# Minibinder design against a Roseivivax Hpt domain-containing protein

Target: MAPISMLAPQEPARLDIEILSDLYGDMGPSAAEEAVCRAMEELALRLAEAERAFRGDDWLELGNGLRRVTAIARQIGMVGLVRVARDCRACLEAGDSVALAATLARLLRTGEKSLLALWDRPGLLP

Starting minibinder: EDEEVEEARQFSSFLIKLFKKKKKKTKNPEDIEELFRSVIDEFASFARTFFRSLRRSGRESGFFDKLAILFRFRRRLRRLL

Predicted complex (target, then binder):
């Protein structure tokens, strides 16, 4: 069925192209491009803040950051990142520190892949 | 973290100043768009080298803060159009 590379452990960037296409159709290309670029900058900042909050054991700030990451990711169709952020929030709420560390690591990897996938997308930037 | 971030910030500032200077001399909106794309291409070339350096040195070391700088530059340049 799938190539062996699809079976390897990985955290692929999952982008919902339909959400992105709808955004461009609803707002027009110029406004959608600006909204997506703004969202990408904000997402990067919130991921950096979440990483720092985790390293500093600031669980309140981590929770705030994860909610913000979820909201931004949903807006621009980063459906894989939304799922990982939800898992991370669940681990935080449960007080499961081992699972929290694991899901946060996944969040950061998925965030990187998602942001770079959009960065490389034709029509967004040269 | 701090040296690479400052280098990126300085280069983006230089490109913004260059764009502003050349935009004042450019009358044609189509030529302004070409100038914008030329500046973006220059920054993209820098960013590709920058990303490769980050990957070799470990992406947890301020990686997302550096990405935010790249995305902010794009937005700042766009607002000057």
């Amino acid at each position: 069925m799938a190539p062996i590379s699809m079976l390897a452990p990985q955290e692929p960037a999952r982008l919902d192209i339909e959400i992105l296409s709808d955004l461009y159709g609803d707002m027009g290309p110029s406004a959608a491009e600006e909204a997506v670029c703004r969202a990408m900058e904000e997402l990067a900042l919130r991921l950096a803040e979440a990483e720092r909050a985790f390293r500093g054991d600031d669980w309140l700030e981590l929770g705030n950051g994860l909610r913000r990451v979820t909201a931004i990711a949903r807006q621009i169709g980063m459906v894989g990142l939304v799922r990982v952020a939800r898992d991370c929030r669940a681990c935080l709420e449960a007080g499961d520190s081992v699972a929290l560390a694991a899901t946060l690591a996944r969040l950061l990897r998925t965030g990187e892949k998602s942001l770079l996938a959009l960065w490389d997308r034709p029509g967004l930037l040269p | 973290e701090d040296e690479e971030v400052e280098e990126a910030r300085q280069f983006s500032s230089f490109l913004i100043k260059l764009f502003k200077k050349k935009k004042k001399k450019t009358k044609n909106p189509e030529d302004i768009e070409e100038l914008f794309r030329s500046v973006i291409d220059e920054f993209a070339s820098f960013a590709r080298t920058f990303f490769r350096s980050l990957r070799r040195s470990g992406r947890e070391s301020g990686f997302f803060d550096k990405l935010a700088i790249l995305f902010r530059f794009r937005r700042r340049l766009r607002r000057l159009l």

All structures and binding outcomes described here were computed, not measured.

## The start of binder helix 3

Candidate 1 combined Ser13Ala, Arg48Ala and Glu60Ile, and the modelled interaction got stronger. Binder Glu60 had only grazed target Glu51, whereas isoleucine packed against both Glu51 and Leu108. Binder Ser61 also gained a hydrogen bond to that glutamate. Replacing an acid beside another acid with a hydrophobic group plausibly helped, though the other two mutations, both outside the interface, may have contributed. This became the incumbent.

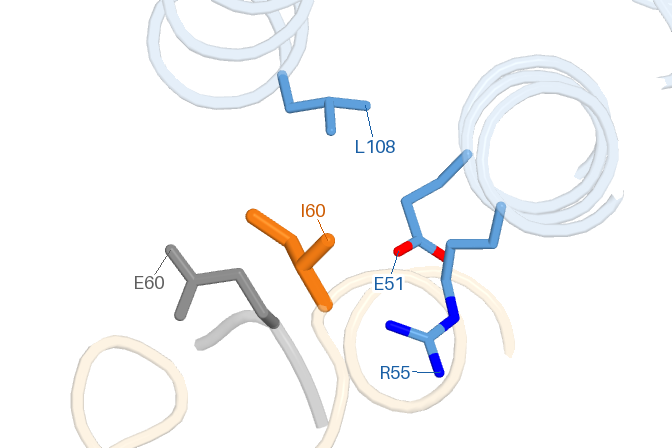
Glu60Ile near target Glu51, Arg55 and Leu108, with the old side chain gray, the new one orange and target residues blue. Each close-up shows one of several predicted models, with close polar atoms joined by dashes; the discussion ignores those that don't recur across predictions.

Candidate 2, with Phe63Trp and Leu70Arg, was predicted to destabilize the complex severely and was dropped. In the incumbent, binder Phe63 rested on target Glu112 and binder Leu70 on target Trp119. The mutant could not be placed with confidence, so a bulkier ring and a new charge beside tryptophan were only possible causes.

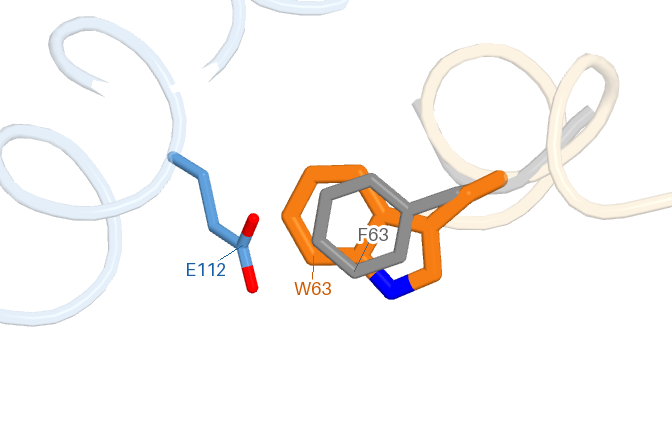
Phe63Trp beside target Glu112.

With Ser61Ala, Phe63Ile and Asp65Glu, candidate 3 had a weaker modelled interaction and was set aside. Binder Ala61 gave up the serine's hydrogen bond to target Glu51 and most of its packing, and binder Ile60 lost contact with the same residue. Binder Ile63 still touched target Glu112, and position 65 kept its salt bridge to target Arg52. The three effects could not be separated.

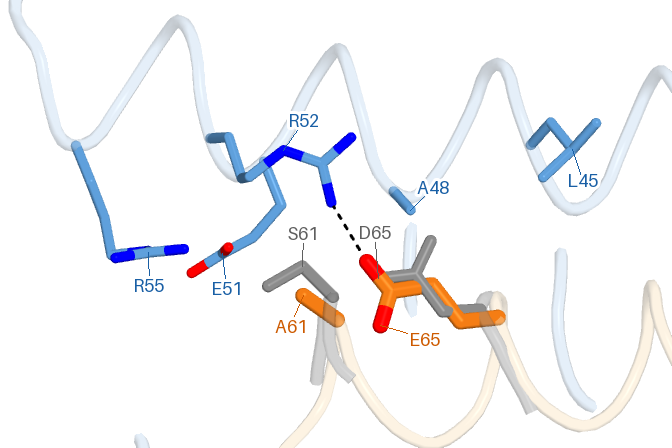
Ser61Ala and Asp65Glu near target Ala48, Glu51 and Arg52.

## Binder position 64 and its neighbours

Candidate 4 carried Phe64Gln, Asp65Pro and Ala68Val, and its modelled interaction was far weaker. Binder Phe64 had nestled among target Ala44, Leu47, Ala48, Leu108, Gly111, Glu112 and Leu115, while binder Ala68 lay against target Leu45. No reliable binding mode emerged for the mutant. Glutamine is a polar occupant for such a hydrophobic pocket, and proline both removes the salt-bridging acid and tends to break helices. The incumbent stayed.

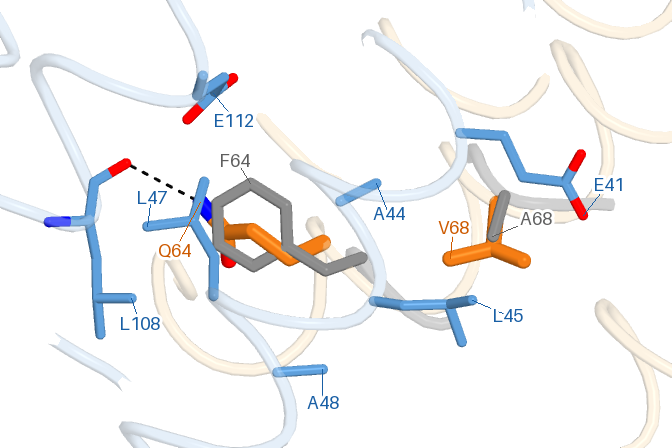
Phe64Gln and Ala68Val near target Ala44, Leu45, Leu47 and Leu108.

Phe64Leu and Asp65Gly, in candidate 5, were predicted to destabilize the complex greatly and were discarded. Again the binder's placement was uncertain. Leucine is hydrophobic but smaller than phenylalanine, while glycine loosens helices and cannot pair with target Arg52, so either could have been responsible.

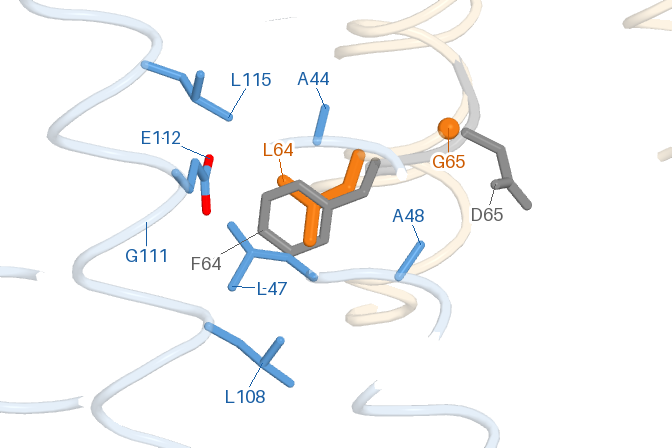
Phe64Leu and Asp65Gly near target Leu47, Leu108 and Leu115.

Candidate 6 paired Lys22Arg with Ser61Ala, which strengthened the modelled interaction and made it the incumbent. Binder position 22 had no lasting target contact either way. Binder Ala61 packed against target Ala48 and Arg52, without the serine's hydrogen bond to Glu51. That bond therefore looked dispensable, and alanine may have suited the helix better. Ser61Ala alone seemed an unlikely cause of the decline in candidate 3.

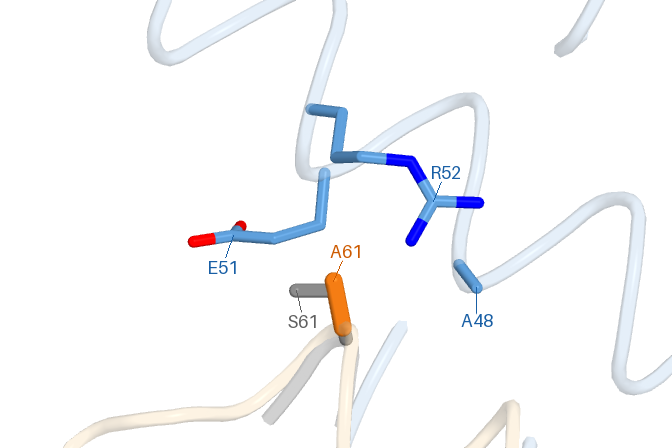
Ser61Ala beside target Ala48, Glu51 and Arg52.

Glu34Ala and Gly62Pro, in candidate 7, were predicted to stabilize the complex, and both were kept. Neither binder position held a steady contact before or after, so the interface did not explain the gain. Proline near the start of a helix can stiffen the backbone, which was one possibility.

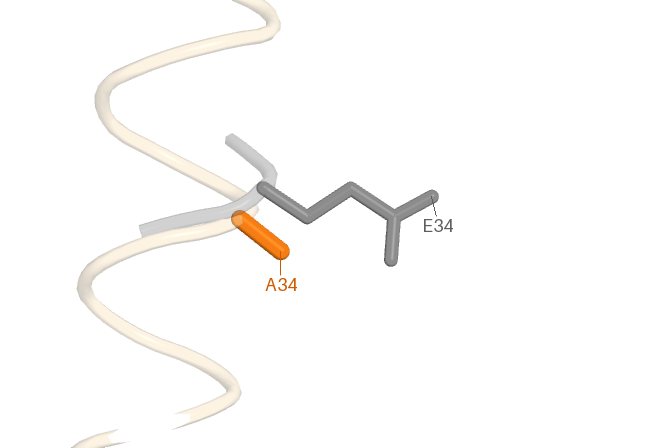
Glu34Ala on the binder, with no target residue close enough to be drawn.

Candidate 8 introduced Phe64Trp and Arg78Tyr, and the modelled interaction got much weaker. Binder Trp64 occupied the same pocket and also reached target Gly111, but binder Ile60 lost target Leu108, and binder Ile40 and Leu70 lost target Trp119, while other contacts formed along helix 2. Binder Tyr78 exchanged a salt bridge with target Glu33 for packing on Glu33, Glu34 and Leu125. An oversized ring may have shifted the binder, or the missing charge may have mattered. Neither mutation was kept.

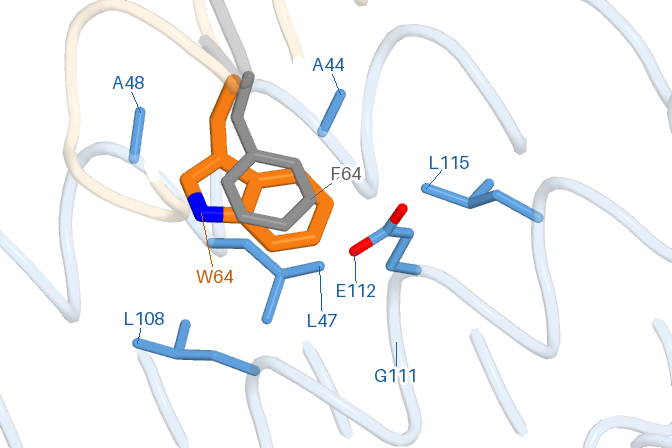
Phe64Trp among target Ala44, Leu47, Ala48, Leu108 and Leu115.

For candidate 9, with Phe50Lys, Phe51Ile and Asp65Glu, the modelled interaction got stronger, giving a new incumbent. The longer Glu65 kept the salt bridge to target Arg52 and added packing on target Ala48, and binder Arg55 packed against target Glu112. Glutamate's reach and helix preference may have helped, as might the two mutations in helix 2, which made no steady contacts. With both of its companions now tolerated elsewhere, Phe63Ile became the main suspect in candidate 3.

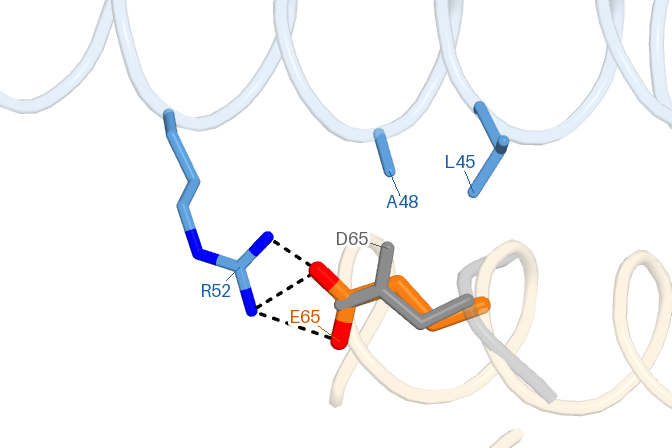
Asp65Glu near target Leu45, Ala48 and Arg52.

## Contacts around target Trp119 and Glu112

Candidate 10, combining Phe11Thr and Arg74Ala, was predicted to destabilize the complex strongly and was dropped. Binder Arg74 had packed on target Cys37 and Trp119, and alanine retained only Trp119. Binder Ile40 lost Trp119, and binder Glu65 lost target Ala48. Position 11 did not touch the target, but replacing its phenylalanine might have disturbed the binder's own fold.

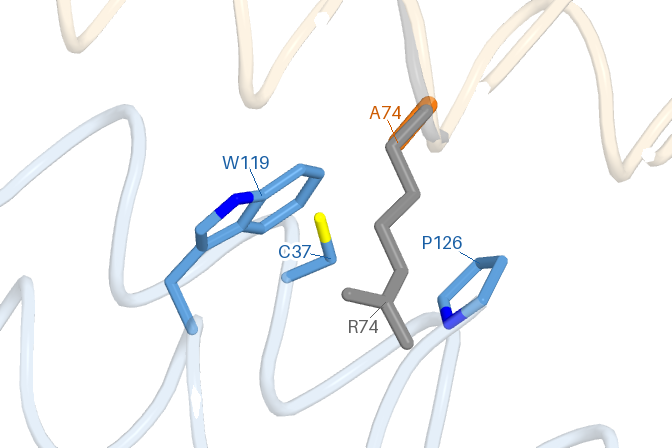
Arg74Ala near target Cys37, Trp119 and Pro126.

Asp31Glu and Arg74His gave candidate 11 a weaker modelled interaction, so the incumbent stood. Binder His74 kept target Cys37 and Trp119 and added Leu125, while position 31 stayed out of contact. Elsewhere, binder Ile40, Glu65 and Phe71 each lost some packing. The contacts offered no clear cause, and the histidine's extra one brought no net benefit.

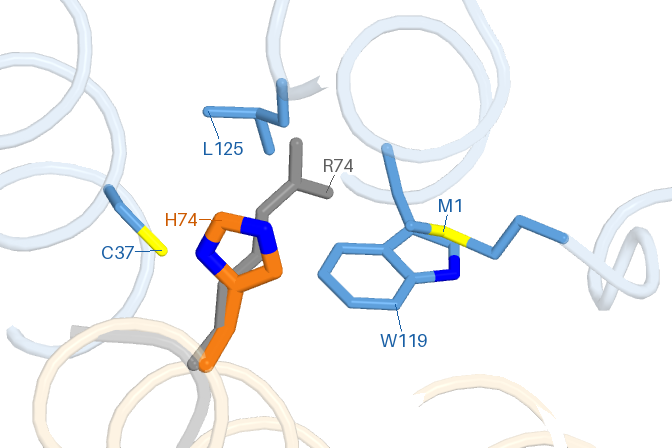
Arg74His near target Cys37, Trp119 and Leu125.

In candidate 12, Pro62Asn and Phe63Asp weakened the modelled interaction sharply and were rejected. Binder Asn62 lost the proline's faint contact with target Arg52, and binder Asp63 no longer packed on target Glu112. An acid near that glutamate was probably repelled, and losing the proline may have added flexibility.

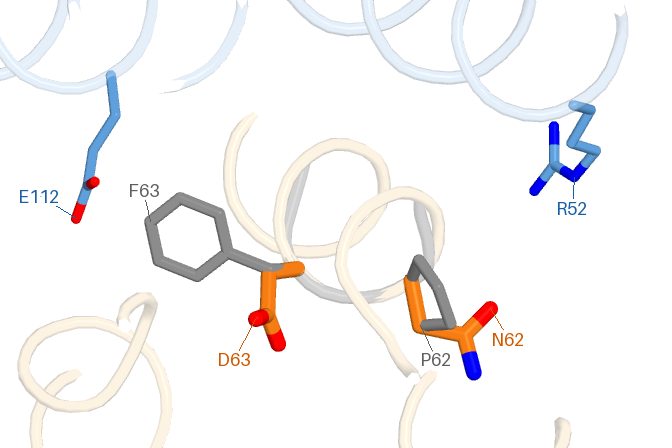
Phe63Asp and Pro62Asn with target Arg52 and Glu112.

Candidate 13, with Lys66Val and Arg74Ala, was predicted to stabilize the complex and became the incumbent. Binder Ala74 again kept only target Trp119, position 66 made no steady contact, and some packing disappeared at binder Ile40, Phe71 and Arg78. These contacts did not account for the gain. The result did show that alanine was acceptable at 74, which cast suspicion on Phe11Thr in candidate 10.

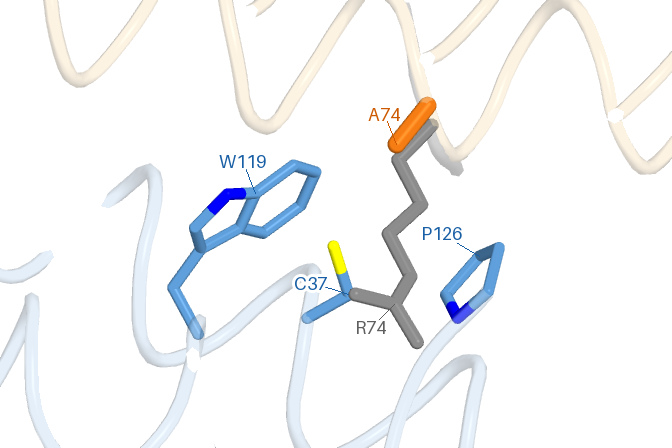
Arg74Ala with target Cys37, Trp119 and Pro126.

## Binder helix 2 and the length of helix 3

Val39Ser and Thr49Glu left the modelled interaction of candidate 14 essentially unchanged, and neither was adopted. Both binder positions lay outside the interface before and after. Binder Ile40 regained contact with target Trp119, to no evident advantage.

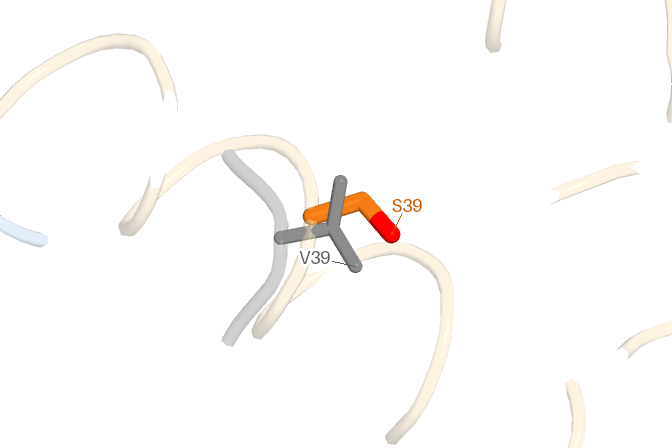
Val39Ser on the binder, with no target residue near enough to be drawn.

Candidate 15 brought together Arg55Phe, Pro62Tyr and Phe64Leu, which were predicted to destabilize the complex substantially. Binder Phe55 lost the arginine's salt bridge to target Glu112, and binder Tyr62, like the proline, only brushed target Arg52. Binder Leu64 reached target Leu47 and Ala48 but not Ala44, Leu108, Glu112 or Leu115. This suggested an underfilled pocket, consistent with candidate 5, although the lost salt bridge could share the blame. The incumbent was retained.

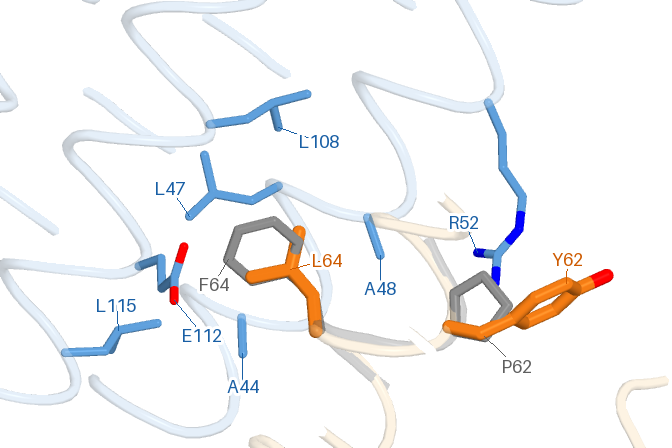
Phe64Leu and Pro62Tyr near target Leu47, Ala48, Arg52 and Leu108.

With Phe63Tyr, Phe71Tyr and Arg75Asp, the modelled interaction of candidate 16 got weaker, and it was not adopted. Binder Tyr63 added a hydrogen bond to target Glu112. Binder Tyr71 kept its packing on target Met40, Glu41, Leu115 and Trp119, added Cys37, and hydrogen-bonded to the backbone of Leu115 and Trp119. Binder Asp75 paired with target Arg38 but surrendered the arginine's salt bridges to Glu34 and Glu41. The charge reversal in this acidic region, or the cost of burying hydroxyl groups, may have outweighed the new bonds.

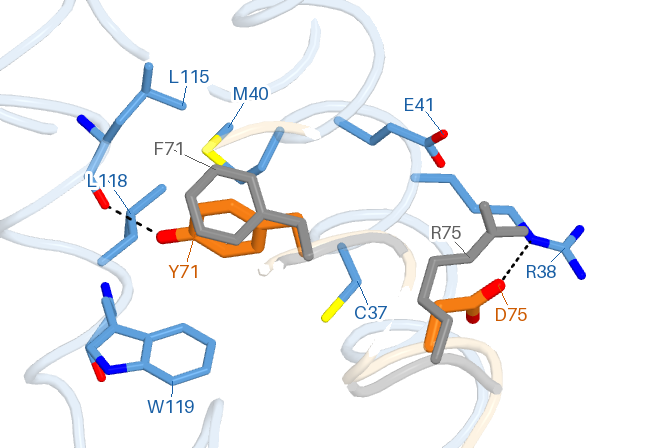
Phe71Tyr and Arg75Asp near target Arg38, Glu41, Leu115 and Trp119.

## The resulting interface

Candidate 13 was the best overall, with a confidently modelled interface and a predicted interaction far stronger than the starting design's. It carried the mutations of candidates 1, 6, 7, 9 and 13.

Final sequence: EDEEVEEARQFSAFLIKLFKKRKKKTKNPEDIEALFRSVIDEFASFAATKIRSLRRSGRIAPFFEVLAILFRFARRLRRLL

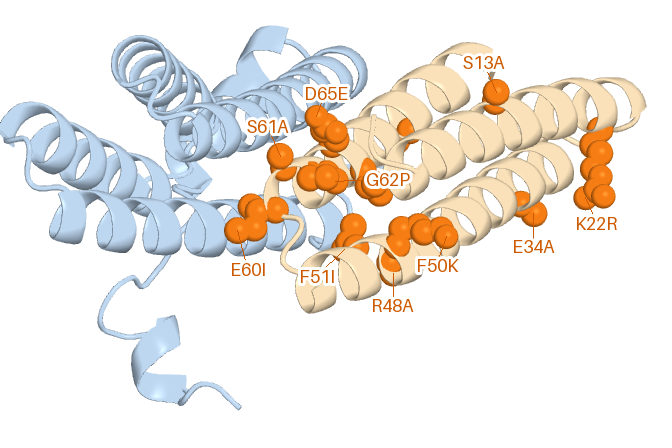
The final complex, with the target pale blue, the binder pale orange and side chains that differ from the start as orange spheres.

The predictions favored a binder whose third helix presented phenylalanines at 64, in the pocket around target Leu47, Leu108 and Leu115, and at 71, against target Met40, Leu115 and Trp119. Around them, the preferred design had hydrophobic Ile60, Phe63 and Leu70, and small alanines at 61, 68 and 74. Its charges complemented the target's: binder Arg55 met Glu112, binder Glu65 met Arg52, and binder Arg75, Arg78 and Arg79 faced the acidic stretch of Glu33, Glu34 and Glu41.

Although mutations were always tested in groups, the predictions disfavored every candidate that replaced binder Phe63 or Phe64, put proline or glycine at 65, or removed the arginine at 55, 75 or 78. They also advised caution with binder Phe11, despite its lack of target contacts, and did not reliably reward extra hydrogen bonds or packing.